A tryptophan on a helix near the target's C-terminus marks one edge of this site, which also takes in a short strand, a hydrophobic surface between helices and a cluster of arginines. The target is a DUF4276 family protein from Actinomycetes, possibly just one domain of it, and the binder is a 68-residue minibinder.

Target sequence: MRSNNLASALVPVIPVRMTEAWLLLDESAIRRVAGNPRGKTDLGLPKAHQVESIADPKELLDQCLLTAANVTGRRRDSLRKRFPQNRRQLLERLDRNGPITQLASWKLLLSDIESVTARWTSND

Starting binder: MKKKRLEVEVYVTEDGEPFEDEEDLKDALILIKQASLEMGLEAYARPVKSSKGDEPKIHFSLVEIEEQ

The predicted pose of the binder on its target:
């Protein structure tokens, strides 16, 4: 039985979600991280107004990386195993001035961080 | 260079649940750092064992970023 309700009320919680949804908005980064920057295969990427409605954006991003890399067999299996590293590369390239600025989930994350800092009233 | 330091203890969750994969947690910390930079702040995260032992805690140190 989890009894963290009181601790949650005293310690701020920052839920991180929709991260793969945000990464789906940068086609060129996906192609570069997949190792095929000049590839032409249609990735089927969502538009910004659709991306927060996707049920499983993590799986979609994994599939988009595979499609962009255009690999089969053991190379495809190896690429799937590297998804955490590839996602990290995409996160490091996140364009904070790009399409994510339109997304409610991104704005909520910024608001959560602002709320955490606003609770701090120390005069350092 | 001016620095403003605030230390805030927060939990970071995977959409309301504890992280079960350390790599996913590291990615979430990178994301929080990226979002903090958008606000002109630099966040540092240190894993700290909870008094409950179940969930990692993140301490923010917010540093004002001075631009050239």
């Amino acid at each position: 039985m989890r009894s963290n309700n009181l601790a949650s009320a005293l310690v701020p919680v920052i839920p991180v979600r929709m991260t793969e949804a945000w990464l789906l908005l940068d086609e060129s980064a996906i192609r570069r991280v997949a190792g095929n920057p000049r590839g032409k295969t249609d990735l089927g990427l969502p538009k910004a107004h659709q991306v927060e409605s996707i049920a499983d954006p993590k799986e979609l991003l994994d599939q988009c990386l595979l499609t962009a890399a255009n690999v089969t067999g053991r190379r495809r299996d190896s690429l799937r195993k590297r998804f955490p590293q590839n996602r990290r590369q995409l996160l490091e390239r996140l364009d904070r001035n790009g399409p994510i600025t339109q997304l409610a989930s991104w704005k909520l994350l910024l608001s959560d961080i602002e709320s955490v800092t606003a609770r701090w009233t120390s005069n350092d | 260079m001016k620095k403003k330091r605030l230390e805030v203890e927060v939990y970071v969750t995977e959409d309301g649940e504890p992280f079960e994969d350390e790599e996913d947690l590291k990615d979430a910390l990178i994301l929080i750092k990226q979002a903090s930079l958008e606000m002109g702040l630099e966040a540092y995260a240190r894993p700290v064992k909870s008094s409950k032992g179940d969930e990692p805690k993140i301490h923010f140190s917010l540093v004002e970023i001075e631009e050239q």

Every structure and every effect on binding here is a model's prediction, with nothing measured. At the start, the binder's first strand pairs with the target's backbone from P12 to V16, while its first helix runs from the target's R88 across to I113. Each round alters the working design, the best so far, and every change is to the binder.

## Round 1: I32→V

I32→V is flagged as probably making no difference to predicted affinity. The isoleucine, in the binder's helix, rests against the target's V16, which the shorter valine only grazes. That contact seems to tolerate some loosening, and the working design keeps I32.

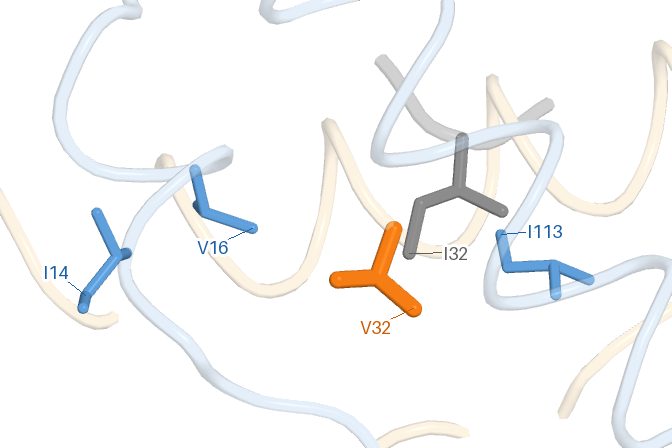
I32→V near the target's I14, V16 and I113, with the old side chain gray, the new one orange and target residues blue. The close-ups each come from a single predicted structure, whose polar contacts are dashed; the description keeps to bonds found in a majority of the models.

## Round 2: R5→K + V10→M

With R5→K + V10→M, the binder is predicted to bind about as before. On the first strand, K5 brushes the target's W120, where the arginine has no steady partner. M10 trades valine's contacts with the target's P12 and V116 for V11 and I14. This looks like an even hydrophobic exchange, and neither change is kept.

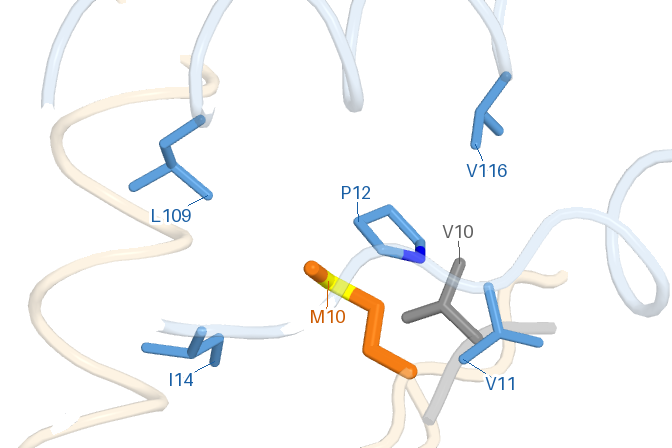
V10→M with the target's V11, P12, I14 and V116.

## Round 3: E38→S

For predicted binding, E38→S is beneficial. The glutamate, late in the binder's helix, forms a salt bridge with the target's R96; serine gives that up but stays against the arginine. The binder's Q34 now reaches the target's L94, and its L31 exchanges the target's L109 for L91. Perhaps a small side chain lets the helix settle, which could outweigh an exposed ion pair. S38 joins the working design.

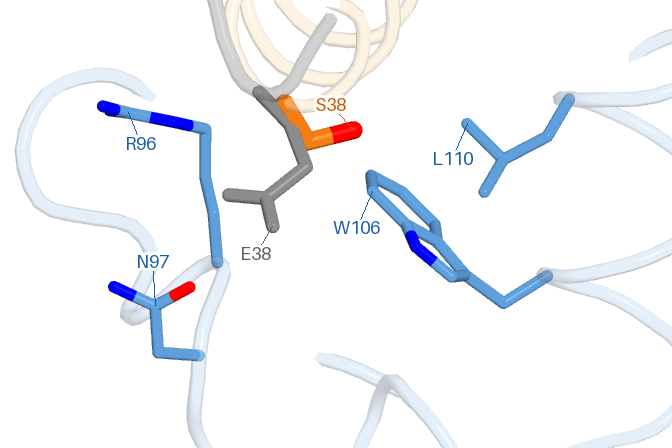
E38→S beside the target's R96, W106 and L110.

## Round 4: K4→L + E9→I

In modelled binding, K4→L + E9→I is a step backward. The binder's K4, in the opening loop, lies against the target's W120, whereas leucine only skims the target's L6. I9 loses the glutamate's faint touch on the target's V11 and P12. The pose shifts, and the binder's Y11 loses its backbone hydrogen bond to the target's P12. Weakened strand pairing is a plausible cause, though either change could be responsible. Both are dropped.

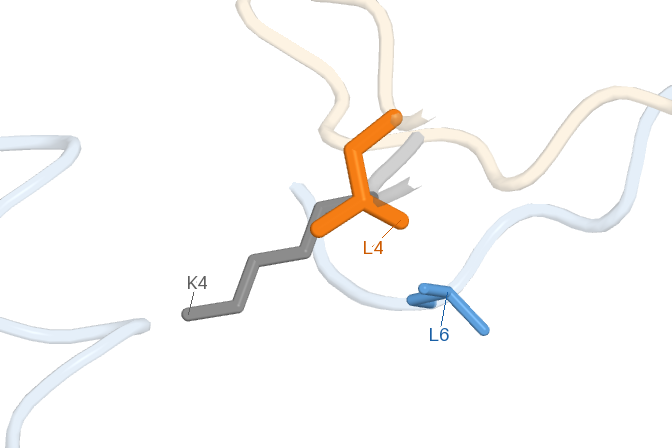
K4→L near the target's L6, with the old binder laid onto the new pose.

## Round 5: M39→L

Under M39→L, the interface is expected to weaken. Both side chains sit at the far end of the binder's helix against the target's L110, I113 and E114, so local contacts do not explain it. The pose shifts, however, and the binder's Y11 again loses its backbone bond to the target's P12. M39 stays.

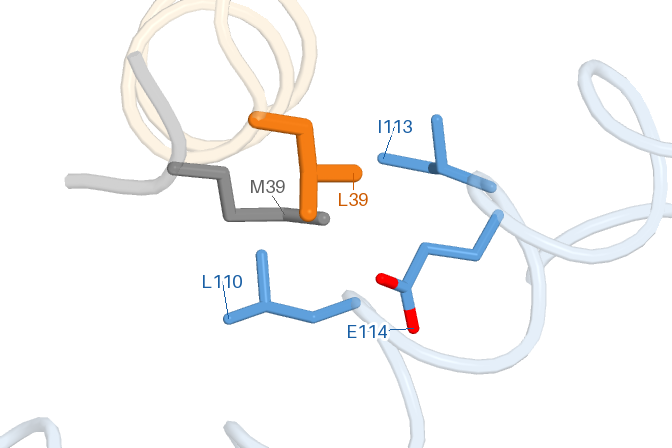
M39→L against the target's L110, I113 and E114.

## Round 6: F60→L

The computed effect of F60→L on binding is favorable. Either residue, on the binder's third strand, makes only glancing contact with the target's I14, but the binder's L31 now gains the target's V16. Less bulk may let neighboring parts fit more closely, although the contacts say little. L60 is carried forward.

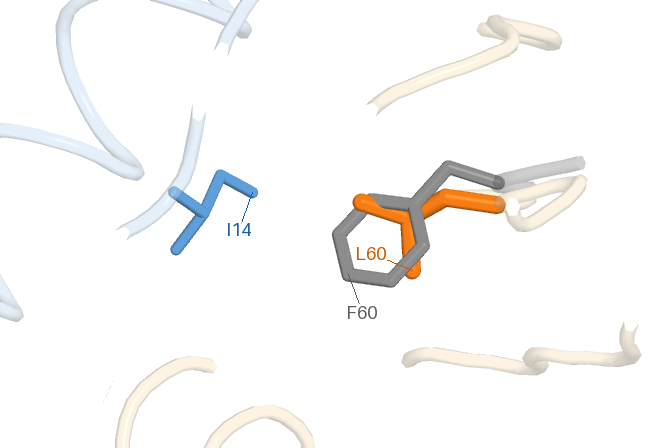
F60→L near the target's I14.

## Round 7: Y11→P + M39→L

Y11→P + M39→L is flagged for a likely loss of predicted affinity. Proline has no amide hydrogen to donate, and the binder's backbone bond to the target's P12 disappears, along with the tyrosine's contact with the target's V11. L39 keeps methionine's partners. Proline is the natural suspect in a paired strand, but the leucine has already lost ground alone. Neither is retained.

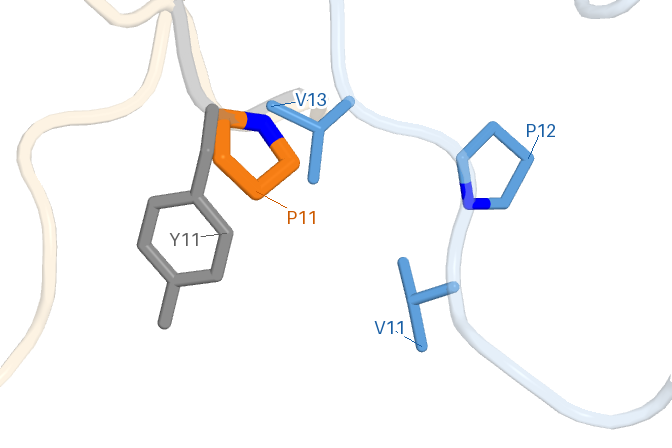
Y11→P alongside the target's V11, P12 and V13.

## Round 8: T13→E

Given T13→E, the binder is predicted to bind less readily. The threonine lies against the target's V13 and makes backbone hydrogen bonds with I14 and V16. Glutamate loses those bonds and only brushes the strand. In this background the pairing apparently frays, so T13 remains.

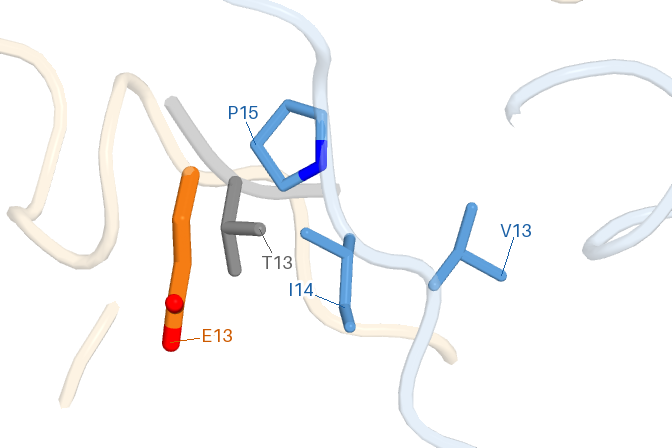
T13→E beside the target's V13, I14 and P15.

## Round 9: E9→F + Y11→F

For computed binding, E9→F + Y11→F is severely detrimental. F9 turns a faint contact into packing against the target's P12 and V116. F11 touches the target's I14, but the tyrosine's backbone bonds to P12 and I14 are gone, and the binder's V10 loses both those partners. New hydrophobic contact seems a poor substitute for strand pairing. The two changes cannot be judged separately, and both are discarded.

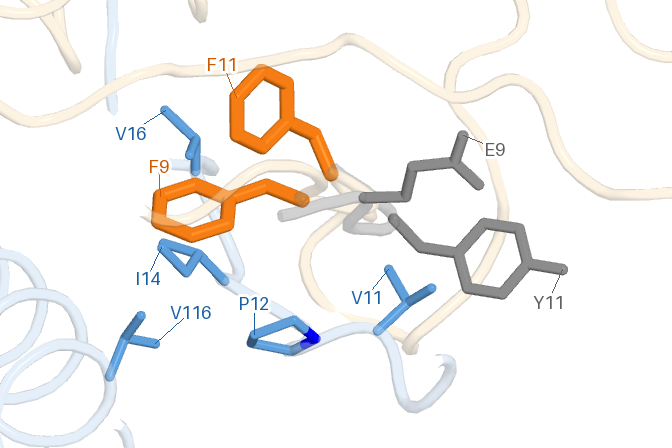
E9→F + Y11→F near the target's V11, P12, I14 and V116, with the old binder laid onto the new pose.

## Round 10: V8→G + T13→E

In predicted binding, V8→G + T13→E improves on the working design. V8, on the first strand, contacts the target's P12 and R119; glycine merely grazes W120, while the binder's V10 gains the target's V116 and W120. This time E13 keeps the backbone bonds to the target's I14 and V16. Only the glycine distinguishes this design from round 8, so it probably gives the strand room or flexibility to seat properly. Both changes are adopted.

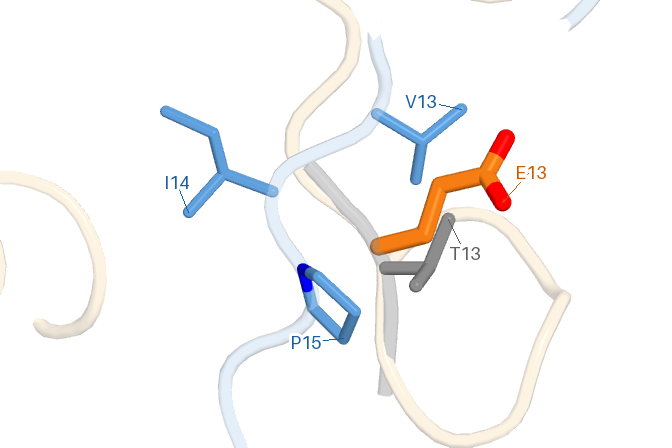
T13→E with the target's V13, I14 and P15.

## Round 11: E13→L + Q34→Y

Under E13→L + Q34→Y, the modelled interface is neither stronger nor weaker. L13 preserves the backbone pairing, suggesting that the side chain there now matters little. In the helix, Y34 stays against the target's L94 and R96 but loses glutamine's hydrogen bonds to R96 and the L91 backbone. Aromatic packing may compensate. The working design is unchanged.

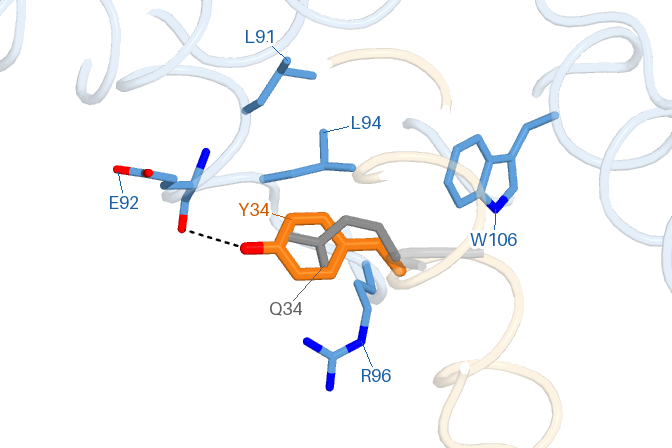
Q34→Y among the target's L91, L94 and R96.

## Round 12: L31→M + Q34→F

The predicted effect of L31→M + Q34→F is neutral. In mid-helix, M31 keeps the target's W22 and L91 while swapping V16 and T19 for L94 and W106. F34 lies against the target's E92 and L94, without glutamine's hydrogen bonds. This surface appears to accept several packing arrangements, and neither change goes forward.

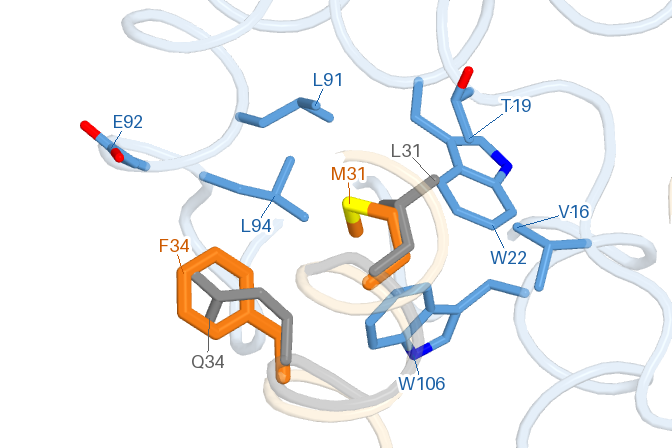
L31→M + Q34→F with the target's W22, L91, E92, L94 and W106.

## Round 13: D27→R + L31→A

D27→R + L31→A is flagged for a likely gain in predicted affinity. The aspartate, in the helix, pairs with the target's R87 and R88. Arginine instead forms a salt bridge with the target's E20 and lies along R87, despite their like charges. Of leucine's partners, A31 retains only the target's W22, and the binder's D24 loses its bridge to the target's R87. The new ion pair, the reduced bulk or both may outweigh these losses. The two enter the working design together.

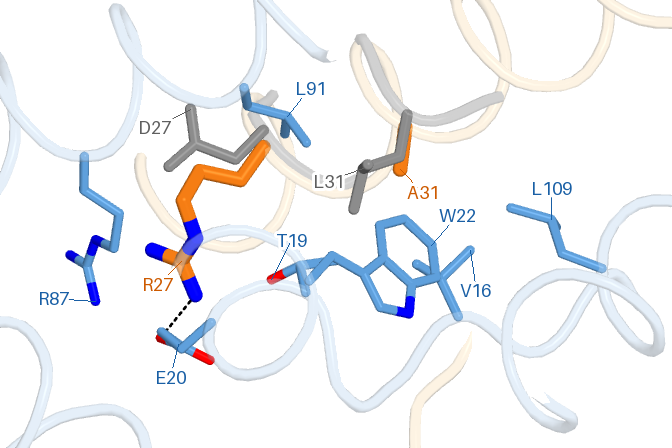
D27→R + L31→A near the target's E20, W22, R87 and L91.

## Round 14: G8→V

With G8→V, the binder is expected to bind far less readily. The restored valine meets the target's A7 in a shifted pose, where glycine skims W120. The binder's V10 loses the target's I14 and W120, and its Y11 loses the target's V11. This supports the inference that a side chain here hinders the strand's seating. G8 stays.

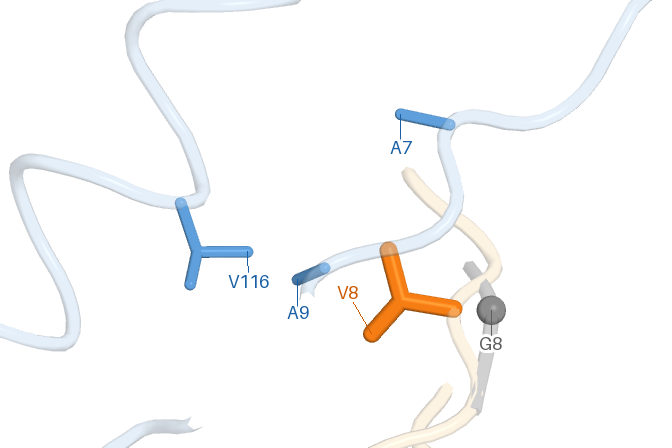
G8→V near the target's A7, A9 and V116, with the old binder laid onto the new pose.

## Round 15: M39→L

For predicted binding, M39→L is now neutral. Leucine again matches methionine's contacts with the target's L110, I113 and E114, this time with the strand pairing intact. Its earlier cost therefore seems to depend on the surrounding design. Methionine is kept.

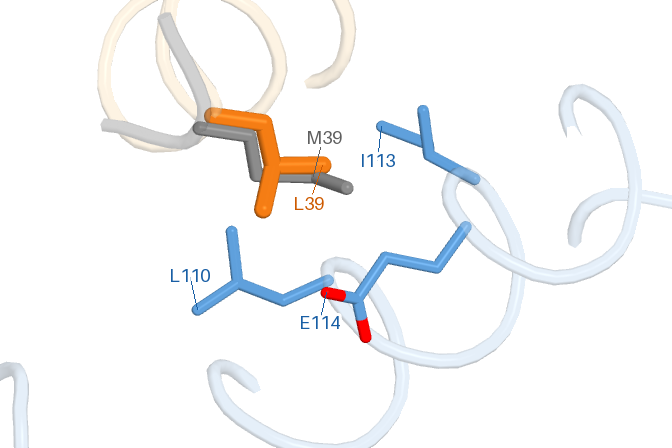
M39→L with the target's L110, I113 and E114.

## Round 16: L6→Y + L62→F

In computed binding, L6→Y + L62→F is neither a gain nor a loss. Y6, on the first strand, adds the target's T121 to leucine's T117 and W120. F62, on the third, firms up light contacts with the target's I113, T117 and W120. Across the interface, the binder's Q34 loses its bond to the target's L91 backbone, possibly offsetting the extra packing. Both leucines remain.

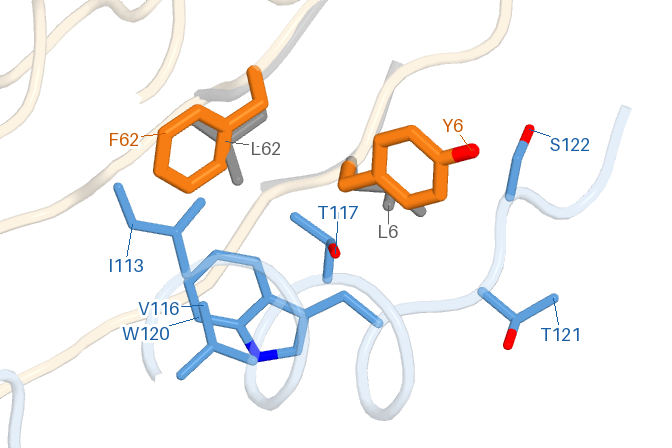
L6→Y + L62→F by the target's I113, T117, W120 and T121.

## Round 17: E23→Q

Under E23→Q, the predicted interface holds its strength. Removing this charge early in the binder's helix ends a salt bridge with the target's R88, and the binder's R27 also loses its bridge to the target's E20. Neither ion pair appears essential, which cautions against crediting round 13 to charge alone. E23 is retained.

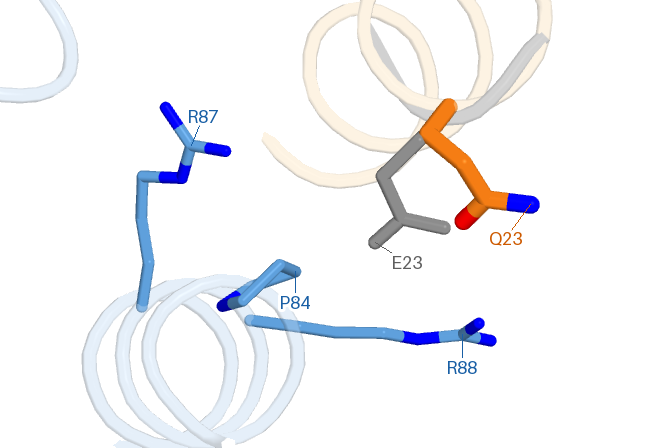
E23→Q near the target's P84, R87 and R88.

## Round 18: S38→K + L60→F

The modelled effect of S38→K + L60→F is detrimental. Lysine presses against the target's R96, W106 and L110, which serine by now only brushes, and hydrogen bonds to N97 and the R96 backbone. F60 contacts the target's W120 just as leucine does. Added contacts do not account for a loss, but both changes restore bulk where trimming helped, and lysine puts positive charge beside an arginine. Neither is kept.

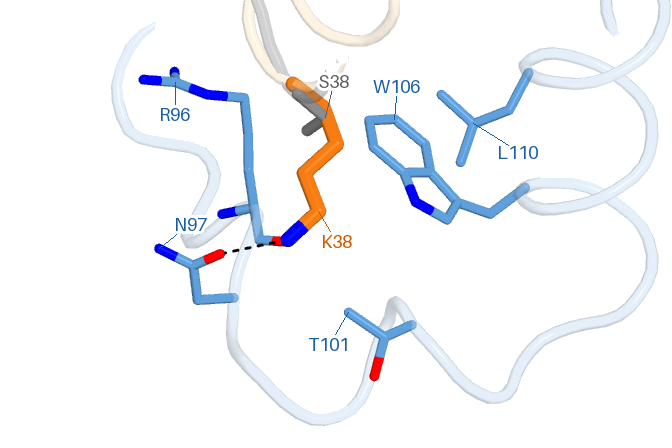
S38→K among the target's R96, N97, W106 and L110.

## Round 19: E9→D

E9→D is flagged as probably leaving predicted affinity unchanged. Both acids, on the first strand, only skim the target's V11, P12 and W120. A new salt bridge between the binder's E55 and the target's R2 brings no evident benefit. The working design keeps E9.

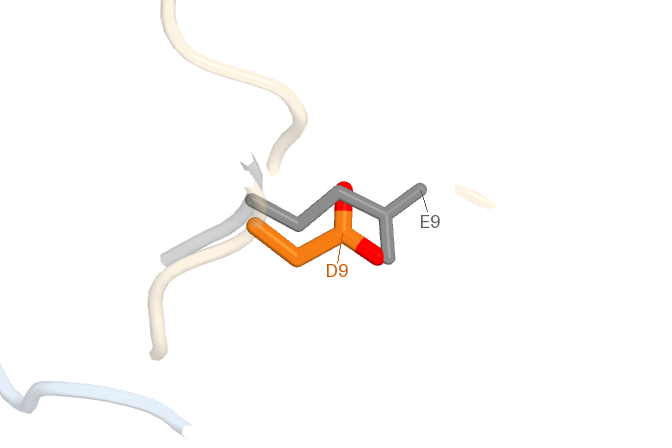
E9→D, with no target residue close enough to be drawn.

## What the target wants

The best design is that of round 13, carrying V8→G + T13→E + D27→R + L31→A + E38→S + F60→L. It is predicted to bind far better than the start, with a confidently modelled interface.

Final binder: MKKKRLEGEVYVEEDGEPFEDEEDLKRALIAIKQASLSMGLEAYARPVKSSKGDEPKIHLSLVEIEEQ

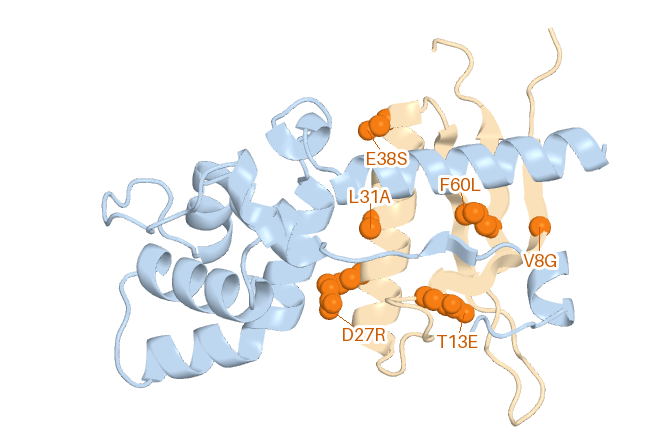
The whole final complex, target pale blue and binder pale orange, with side chains that differ from the start as orange spheres.

Above all, the predictions favor intact strand pairing, with binder positions 11 and 13 bonded to the backbone of the target's P12, I14 and V16. Glycine at binder position 8 appears to support this; with it, position 13 accepts glutamate or leucine. Hydrophobic side chains at binder positions 6, 10 and 60 cover the target's W120, and larger ones tried there bring no predicted gain.

Along the binder's helix, the favored design has hydrophobic residues at 30, 32, 35 and 39, facing the target's L91, V16, W106 and I113 respectively. It has a small residue at 38, and arginine at 27 together with alanine at 31. Glutamine at 34 hydrogen bonds near the target's R96, though aromatics appear tolerated, and individual salt bridges look dispensable.

The predictions argue against restoring valine at binder position 8, against long charged residues at 38 and against phenylalanine at 60. Every design that replaces the binder's E9 with a hydrophobic residue, or alters its Y11, also fares worse, though always alongside a second change, and each of them loses backbone pairing with the target.